Binder design notes: an antibody Fv against a DUF1064 domain-containing protein

Target, DUF1064 domain-containing protein: MKIGNVSAIVRNKYHNRRTKGFDSAKEWRRNKELETLQRVGEISELNRQVPFVLMPSYTISDETTKQGFRTVREIRYIADFTYRLKDGTRIIEDVKGMQTDVFKLKRKLLERKIALGVIEGEFRIY

Starting design, an antibody Fv (H: heavy chain, L: light chain, each numbered sequentially from its first residue): VH: EVQLQESGTELVKPGASVKISCKASGYTFTSYYMHWVKQRPEQGLEWIGYINPKSGFTKYNEKFKVKATLTADQSSSTAYMQLNSLTSEDSAVYFCKRVPPWDPSLDYWGQGTTLTVSS VL: DIELTQSPSSLSASLGGKVTITCKASQDIVELYGWYQHKPGKGPRLLIHYTSSLQPGIPSRFRGSGSGRDYSFSISNLEGGDIATYYCLQGRLPRTFGGGTKLEIK

Computed backbone of the complex, before any changes:
Amino acid sequence: MKIGNVSAIVRNKYHNRRTKGFDSAKEWRRNKELETLQRVGEISELNRQVPFVLMPSYTISDETTKQGFRTVREIRYIADFTYRLKDGTRIIEDVKGMQTDVFKLKRKLLERKIALGVIEGEFRIY
Amino acid sequence: EVQLQESGTELVKPGASVKISCKASGYTFTSYYMHWVKQRPEQGLEWIGYINPKSGFTKYNEKFKVKATLTADQSSSTAYMQLNSLTSEDSAVYFCKRVPPWDPSLDYWGQGTTLTVSS
Amino acid sequence: DIELTQSPSSLSASLGGKVTITCKASQDIVELYGWYQHKPGKGPRLLIHYTSSLQPGIPSRFRGSGSGRDYSFSISNLEGGDIATYYCLQGRLPRTFGGGTKLEIK
């Protein structure tokens, strides 16, 4: 049995390209910019496709199942990039051309966890 | 299997310095932050700070900024905490804990290092 | 710094009983980072995170609730294995713990 998202974080890389589109091209260009900034020392700790758990999985009683319970799947947000500025500020960055309703909901949940101090960082849309 | 092997019991004199170690195994050392927590029976638990072993970046509780210095050695997968100018107030159990920076609820704690500062 | 005032500092209860521990923050923290269990000789263990969410494998007889500045934690159907010290934690930097509650079962 896999433990939550820990294994998924380390090994579970979503395809960061699905179809040709503006978001994929913009994300690729942003990655090149960030790599250059890191090489010259303007940022550090650059990571790609970084998952954040917004709602962990949990078990709920359900007598309609054989075991009397069911698992509610976690909700996660995958940031395109994270990195640190020179002053130590951690940036959680998403490169979006279009903001869907699901993205807007996940953003609210993420920003709430940041405001609570549970997730360290500053969220930015590039 | 994740393991955090901390230093054993340390007995030191006031005014000295000590370096407590936390050797990690069973996971990629540079992918997780290492946090440190102080425990005294009457005062409970106090967060000291963390280090990102990959970059060396540290963040401290201001209360401990002068007292503690956090470092990490990637080649030995070991995090260190140096405590300076020891007094009896520094007598405590010190925990290291591994924390994923994107899901802090999945922390894993060492068993603690007991530090005794006696005059 | 955000202070967490945890009450009571110690408890004695019977097997099969129920206890409730409270944690009050010096300011609105919106949600509590969580509740830890600490047994001597072992590292602390997170039982409940984000006020009320049980960690995987933690039985539902452990419960958390609260909002704003006021949070509570309860254990029902007490077992001998619940003998421990319990701490609340808030997540803003610098992170701070409650003073702890020692639970004994007679």
């Amino acid at each position: 049995m896999k433990i939550g998202n820990v294994s998924a974080i380390v090994r579970n890389k979503y395809h960061n390209r699905r179809t040709k589109g503006f978001d994929s091209a913009k994300e690729w260009r942003r990655n090149k910019e960030l790599e250059t900034l890191q090489r010259v020392g303007e940022i550090s700790e650059l990571n790609r496709q970084v998952p954040f758990v917004l709602m962990p999985s949990y078990t709920i009683s359900d007598e309609t199942t054989k075991q009397g319970f069911r698992t509610v799947r976690e909700i996660r947000y995958i940031a395109d990039f994270t990195y640190r500025l020179k002053d130590g500020t951690r940036i959680i960055e998403d490169v979006k051309g279009m903001q869907t309703d699901v993205f807007k909901l996940k953003r609210k949940l993420l920003e709430r966890k940041i405001a609570l101090g549970v997730i360290e960082g500053e969220f930015r849309i590039y | 299997e994740v393991q955090l092997q901390e230093s054993g019991t340390e007995l030191v004199k006031p005014g000295a310095s000590v370096k407590i170690s936390c050797k990690a195994s069973g996971y990629t050392f540079t992918s997780y932050y290492m946090h440190w927590v102080k425990q005294r029976p009457e005062q409970g638990l106090e967060w000291i700070g963390y280090i990102n072993p990959k970059s060396g970046f540290t963040k401290y509780n201001e209360k401990f900024k002068v007292k503690a210095t956090l470092t990490a050695d990637q080649s030995s997968s070991t995090a260190y905490m140096q405590l300076n100018s020891l007094t009896s107030e520094d007598s405590a159990v010190y925990f290291c804990k591994r924390v994923p920076p994107w899901d802090p609820s999945l922390d894993y704690w060492g068993q603690g290092t007991t530090l005794t500062v006696s005059s | 710094d955000i202070e967490l005032t945890q009450s009571p500092s110690s408890l004695s209860a019977s097997l099969g009983g129920k206890v409730t521990i409270t944690c009050k923050a010096s300011q609105d923290i919106v949600e509590l980072y969580g509740w830890y269990q600490h047994k001597p000789g072992k590292g602390p263990r997170l039982l409940i995170h984000y006020t009320s969410s049980l960690q995987p494998g933690i039985p539902s007889r452990f419960r958390g609730s609260g909002s704003g500045r006021d949070y509570s934690f309860s254990i029902s159907n007490l077992e001998g294995g619940d003998i421990a010290t319990y701490y609340c934690l808030q997540g803003r930097l610098p992170r701070t713990f409650g003073g702890g509650t020692k639970l004994e079962i007679k």

Everything below, structures and effects on binding alike, is a likely but unverified prediction from a structural model.

1. The first mutant carried two substitutions in the starting design, H:Tyr50Phe in CDR-H2 and H:Leu106Ile in CDR-H3. The model could not place the starting design on the target with confidence, so no contacts could be assigned to either old residue. Predicted binding was reduced, and the starting design stayed as the reference. The mutant had no trustworthy placement either. Phe keeps the ring of Tyr but loses its hydroxyl, while Ile only reshapes a greasy side chain; the contacts cannot say whether either change mattered.

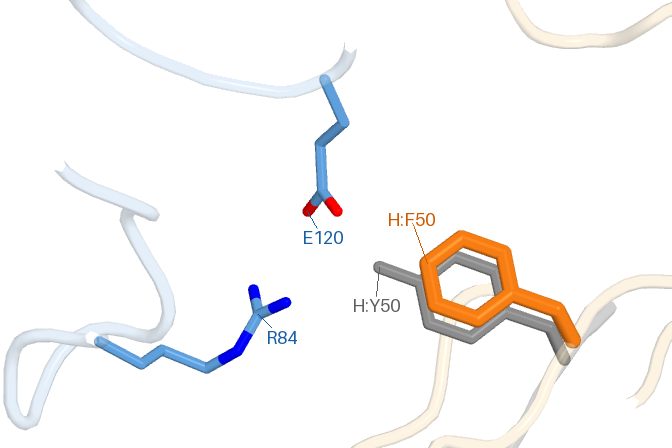
Close-up of H:Tyr50Phe, with the old side chain in gray, the new one in orange and target residues Arg84 and Glu120 in blue. Each close-up shows one of several predicted models, with close polar atoms joined by dashes; a bond that most other predictions lack is treated as absent in the text.

2. The next mutant had one substitution at the same CDR-H2 position, H:Tyr50Ile. The reference was still the starting design, so what H:Tyr50 touched remained unknown. Predicted binding was weaker, and the reference was kept. Again the model settled on no reliable pose. Ile lacks both the aromatic ring and the hydroxyl of Tyr, and losing them may have hurt, though no contacts were available to confirm it.

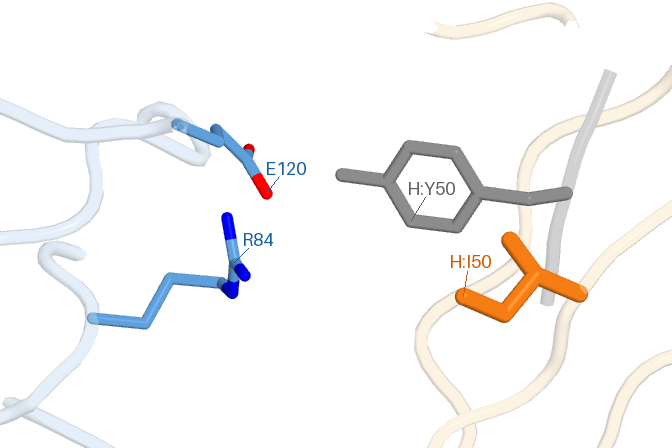
Close-up of H:Tyr50Ile, with target residues Arg84 and Glu120 drawn.

3. The third mutant carried H:Lys54Gln, also in CDR-H2. As before, the old residue had no contacts that could be trusted. The substitution was predicted to strengthen binding by a large margin, and the mutant became the reference. The complex could now be placed with confidence, yet H:Gln54 itself held no steady contact with the target. The gain therefore cannot be traced to a new bond. Gln is polar but uncharged, so removal of a positive charge may have helped, but the contacts do not show how.

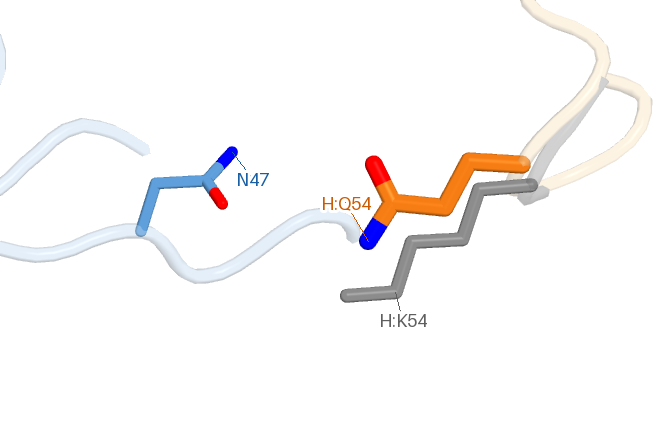
Close-up of H:Lys54Gln, with target residue Asn47 drawn.

4. This mutant combined H:Tyr33Gly in CDR-H1 with L:Tyr50Ile in CDR-L2. In the reference, H:Tyr33 hydrogen-bonded to target Arg84. L:Tyr50 hydrogen-bonded to target Arg112 and lay against target Lys113, Leu116 and Val118. Predicted binding was far weaker, and the reference stood. The confident pose was lost, so no new contacts could be read. Gly has no side chain and Ile has no polar group, so neither could replace the hydrogen bond of its Tyr; which loss weighed more is unknown.

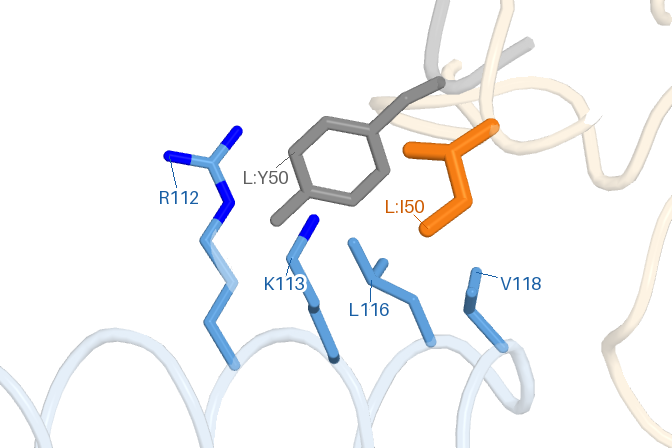
Close-up of L:Tyr50Ile, with target residues Arg112, Lys113, Leu116 and Val118 drawn.

5. Here the single substitution was L:Ile29Pro in CDR-L1. The old Ile made only marginal contact with target Leu116. Predicted binding was reduced, and the reference was retained. L:Pro29 had no lasting contact, and the whole binder shifted. L:Glu31 exchanged its salt bridge with target Arg112 for one with target Lys113, and L:Tyr33 came away from target Val118. In partial return, H:Tyr33 hydrogen-bonded to target Glu45 and L:Tyr50 packed against target Pro56. Proline restricts the backbone, which may have disturbed the loop and, through it, its neighbors' contacts.

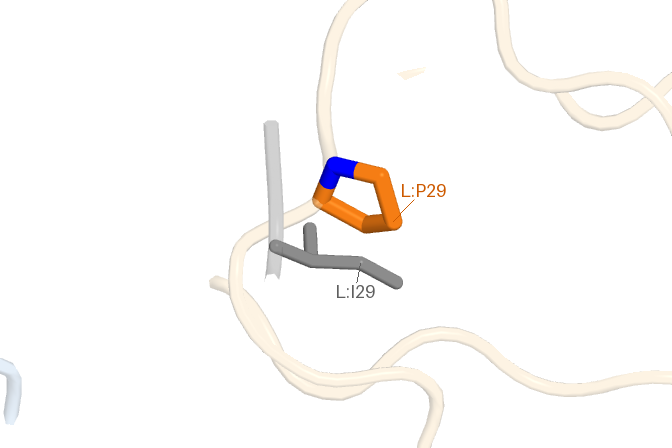
Close-up of L:Ile29Pro, with the old binder laid onto the new pose and no target residue close enough to be drawn.

6. The next mutant paired H:Pro104Val in CDR-H3 with L:Tyr50His in CDR-L2. H:Pro104 had packed against target Val118, while L:Tyr50 made the Arg112 hydrogen bond and the Lys113, Leu116 and Val118 contacts described above. Predicted binding was weaker, and the reference did not change. H:Val104 found no steady partner, L:His50 packed against target Val53 instead, and the pose shifted. L:Glu31 lost its salt bridge with target Arg112, although H:Tyr33 and H:Gln54 gained hydrogen bonds to target Glu45, the latter to its backbone. His is smaller than Tyr and may have covered this patch less well, but the two substitutions were not separated.

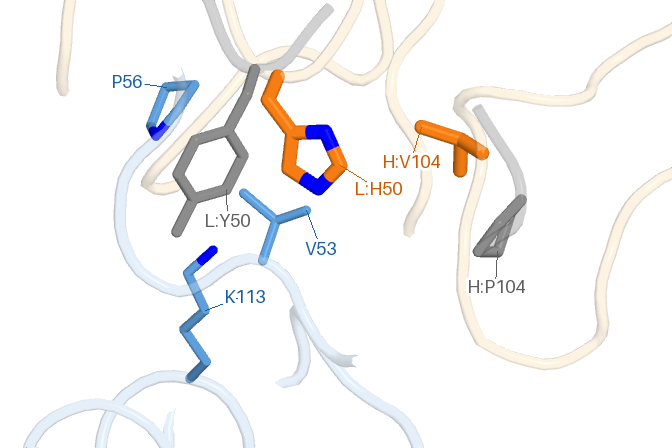
Close-up of L:Tyr50His and H:Pro104Val, with the old binder laid onto the new pose and target residues Val53, Pro56 and Lys113 drawn.

7. This mutant combined H:Phe57Ile in CDR-H2 with L:Arg92Met in CDR-L3. H:Phe57 had packed on target Arg84 and Gly88, and L:Arg92 on target Leu116. Predicted binding was greatly reduced, so the reference remained. No confident placement survived. The flat ring of Phe and the positive charge of Arg were lost together, and this mutant alone cannot say which mattered.

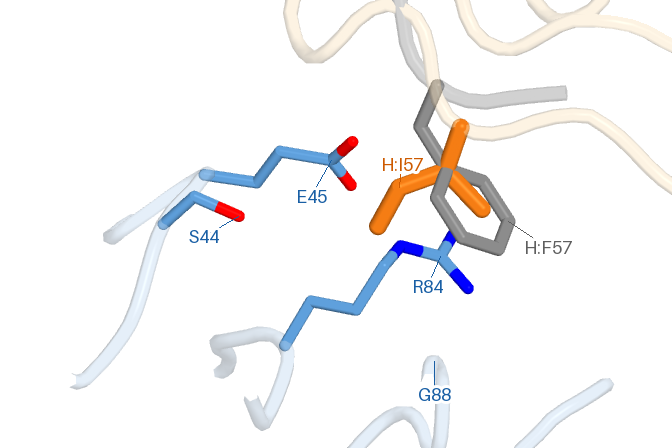
Close-up of H:Phe57Ile, with the mutant laid onto the earlier design's pose and target residues Ser44, Glu45, Arg84 and Gly88 drawn.

8. A single substitution, H:Phe57Leu, followed at the same CDR-H2 position, where Phe lay over target Arg84 and Gly88. It was predicted to weaken binding severely, and the reference was kept. The confident pose disappeared once more. Leu is greasy but not aromatic, which suggests that the ring, not just its oiliness, was needed against the Arg84 side chain and the open surface at Gly88.

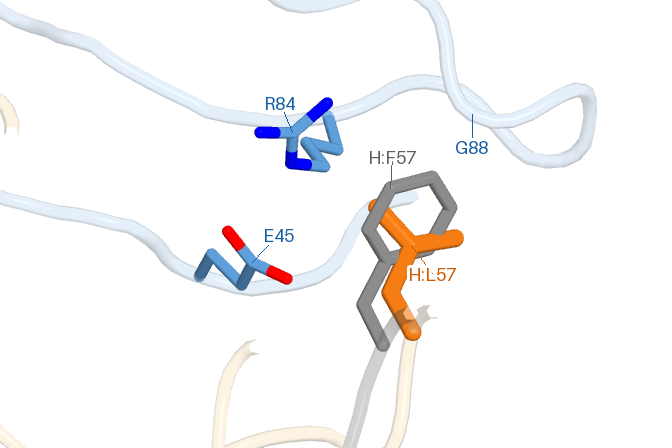
Close-up of H:Phe57Leu, with target residues Glu45, Arg84 and Gly88 drawn.

9. The ninth mutant joined H:Tyr50Trp in CDR-H2 to L:Tyr50Asn in CDR-L2. With the reference now confidently placed, H:Tyr50 could be seen hydrogen-bonding to and packing on target Glu120. L:Tyr50 still served target Arg112, Lys113, Leu116 and Val118. Predicted binding was far weaker, and the reference stayed in place. No dependable pose remained. Trp is bulkier than Tyr and Asn much smaller, so either a clash or a lost contact could be responsible.

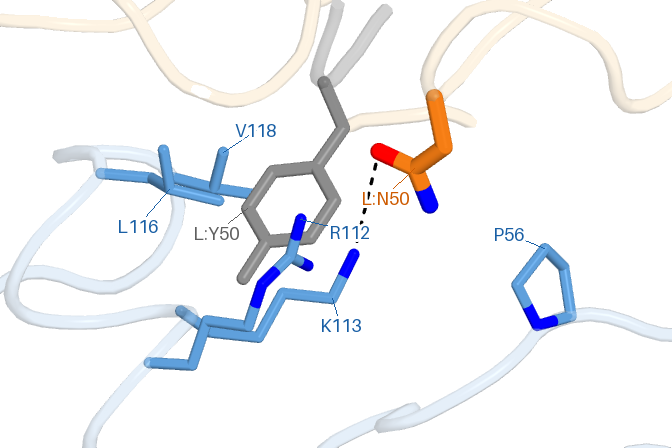
Close-up of L:Tyr50Asn, with target residues Pro56, Arg112, Lys113, Leu116 and Val118 drawn.

10. L:Tyr50Glu was then made alone, replacing the same CDR-L2 Tyr and its contacts with target Arg112, Lys113, Leu116 and Val118. Predicted binding was improved, and this mutant became the reference. L:Glu50 formed a salt bridge with target Lys113 and still packed on Leu116 and Val118, though the hydrogen bond to Arg112 was gone. Elsewhere, L:Val30 now packed on Arg112, and H:Trp102 gained a backbone-to-backbone hydrogen bond with target Val53. The likely reason is charge: an acidic side chain suits a basic stretch of helix.

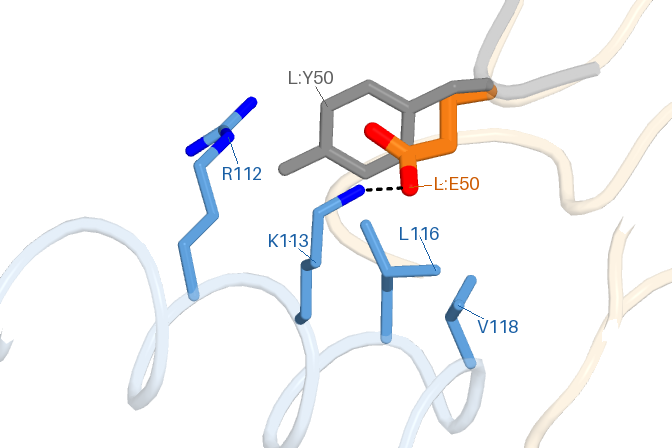
Close-up of L:Tyr50Glu, with target residues Arg112, Lys113, Leu116 and Val118 drawn.

11. L:Arg92Met was next tested on its own in CDR-L3, where Arg packed on target Leu116. Predicted binding was reduced, and the reference held. L:Met92 packed on the same Leu116, so the listed contacts do not account for the loss. Met cannot supply the charge or hydrogen-bonding capacity of Arg, which may be what was missed.

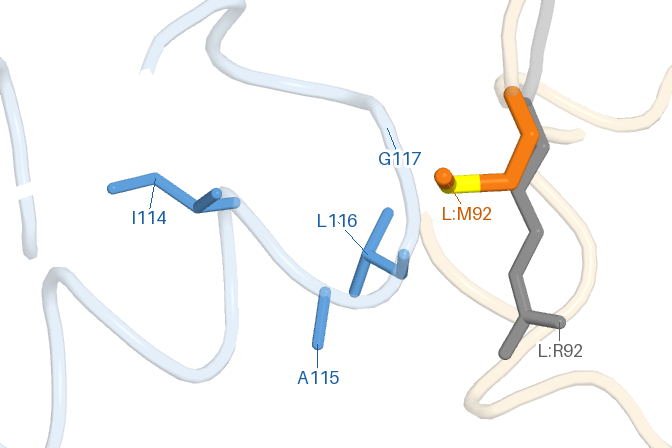
Close-up of L:Arg92Met, with target residues Ile114, Ala115, Leu116 and Gly117 drawn.

12. This mutant carried H:Ser31Asp in CDR-H1, where Ser had no steady contact with the target. Predicted binding was essentially unchanged, and the reference was not replaced. H:Asp31 made no steady contact either, which fits a position too remote for the added negative charge to matter much.

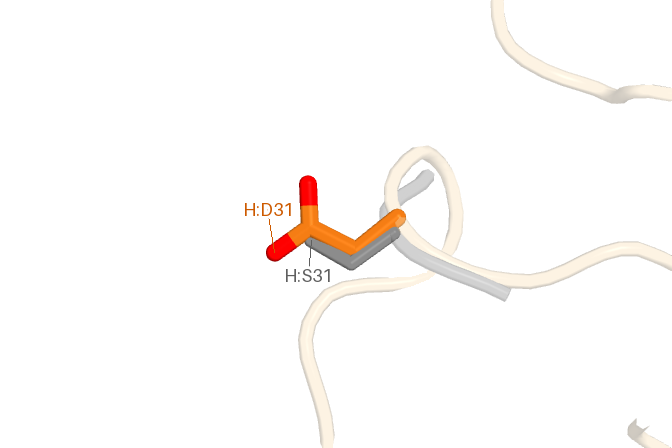
Close-up of H:Ser31Asp, with no target residue close enough to be drawn.

13. Two heavy-chain substitutions came together here: H:Tyr33Trp in CDR-H1 and H:Asp103Gly in CDR-H3. H:Tyr33 had hydrogen-bonded to target Arg84, and H:Asp103 had packed on target Val53. Predicted binding was stronger, and the mutant became the reference. H:Trp33 gave up the hydrogen bond but packed on target Arg90 and Glu120. H:Gly103 kept only slight contact with Val53, Val118 and Ile119, while its neighbor H:Trp102 now packed on target Phe52 and Val53. H:Pro104 lost its contact with Val118. The broad Trp ring probably covered more surface, but the share owed to each substitution is unknown.

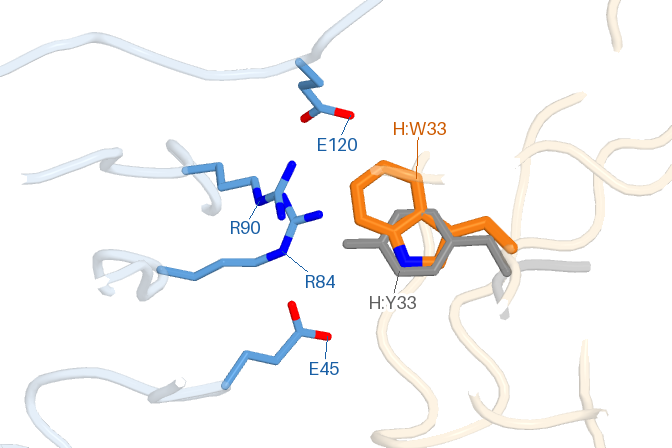
Close-up of H:Tyr33Trp, with target residues Glu45, Arg84, Arg90 and Glu120 drawn.

14. The next mutant placed side chains on two glycines, with H:Gly103Lys in CDR-H3 and L:Gly91His in CDR-L3. H:Gly103 had grazed target Val53, Val118 and Ile119, and L:Gly91 had grazed Leu116 and Gly117. Predicted binding was much weaker, and the reference was unchanged. The confident pose was lost. Both new residues are far larger than Gly, so crowding is a plausible cause, though the two were never tried apart.

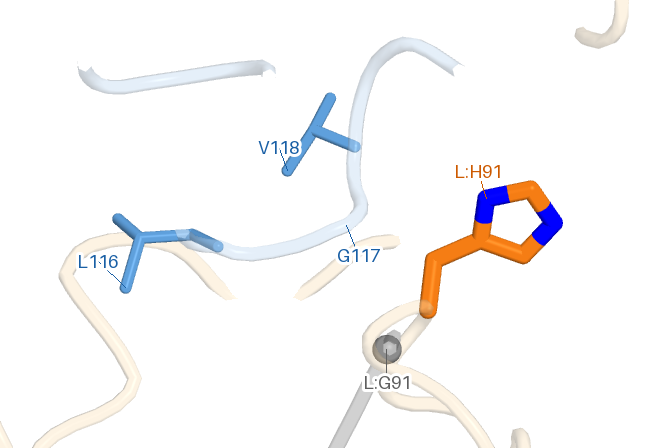
Close-up of L:Gly91His, with target residues Leu116, Gly117 and Val118 drawn.

15. The last mutant combined H:Phe57Tyr in CDR-H2 with L:Leu93Tyr in CDR-L3. H:Phe57 packed on target Glu45, Arg84 and Gly88, and L:Leu93 made only fleeting contact with target Glu120. Predicted binding was about the same, so the reference stayed. H:Tyr57 still packed on Arg84 and Gly88 but not on Glu45, and L:Tyr93 held no steady contact. Keeping an aromatic ring at H:57 probably preserved most of what Phe provided there.

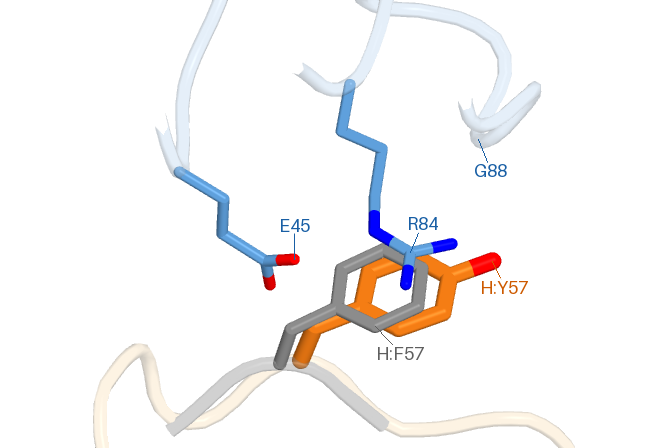
Close-up of H:Phe57Tyr, with target residues Glu45, Arg84 and Gly88 drawn.

The best design overall was the mutant from trial 13, which carried H:Lys54Gln, L:Tyr50Glu, H:Tyr33Trp and H:Asp103Gly. Its predicted binding was far stronger than that of the starting design, and its modelled pose was confident.

Final design: VH: EVQLQESGTELVKPGASVKISCKASGYTFTSYWMHWVKQRPEQGLEWIGYINPQSGFTKYNEKFKVKATLTADQSSSTAYMQLNSLTSEDSAVYFCKRVPPWGPSLDYWGQGTTLTVSS VL: DIELTQSPSSLSASLGGKVTITCKASQDIVELYGWYQHKPGKGPRLLIHETSSLQPGIPSRFRGSGSGRDYSFSISNLEGGDIATYYCLQGRLPRTFGGGTKLEIK

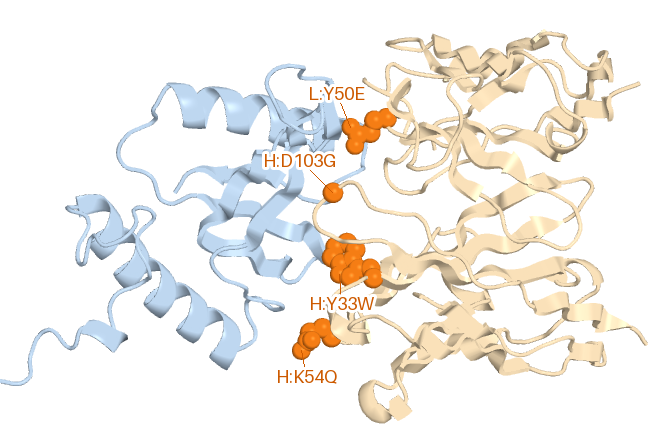
The whole final complex, with the target in pale blue, the binder in pale orange and the side chains that differ from the start shown as orange spheres.

What this target wants from a binder, as far as the predictions go, is a mix of aromatic cover and well-placed charge. At H:57 they favor an aromatic ring over Arg84 and Gly88: Phe served, Tyr roughly matched it alongside a second change, and Leu alone failed badly. At H:50, Tyr reached Arg84 and Glu120 in the final model, and none of Phe, Ile or Trp improved on it, though only Ile was tried alone. Trp at H:33 looked favorable against Arg90 and Glu120, but it arrived together with Gly at H:103.

The helix around Arg112 and Lys113 favors acidic partners. L:Glu50 paired with Lys113 and L:Glu31 with Arg112, while Ile, His and Asn at L:50 all appeared in weaker mutants, each with another substitution. L:Arg92 is best kept: in the final model it hydrogen-bonded to the backbone of Ala115, and Met was predicted to be worse. Also in that model, H:Trp102 covered Phe52 and Val53, and H:Asn52 and H:Ser55 hydrogen-bonded to Glu45, but none of these three was varied.

The predictions advise against Lys at H:54, proline at L:29 and, more tentatively, large side chains at H:103 and L:91, which were changed only together. H:31 seems to offer little either way.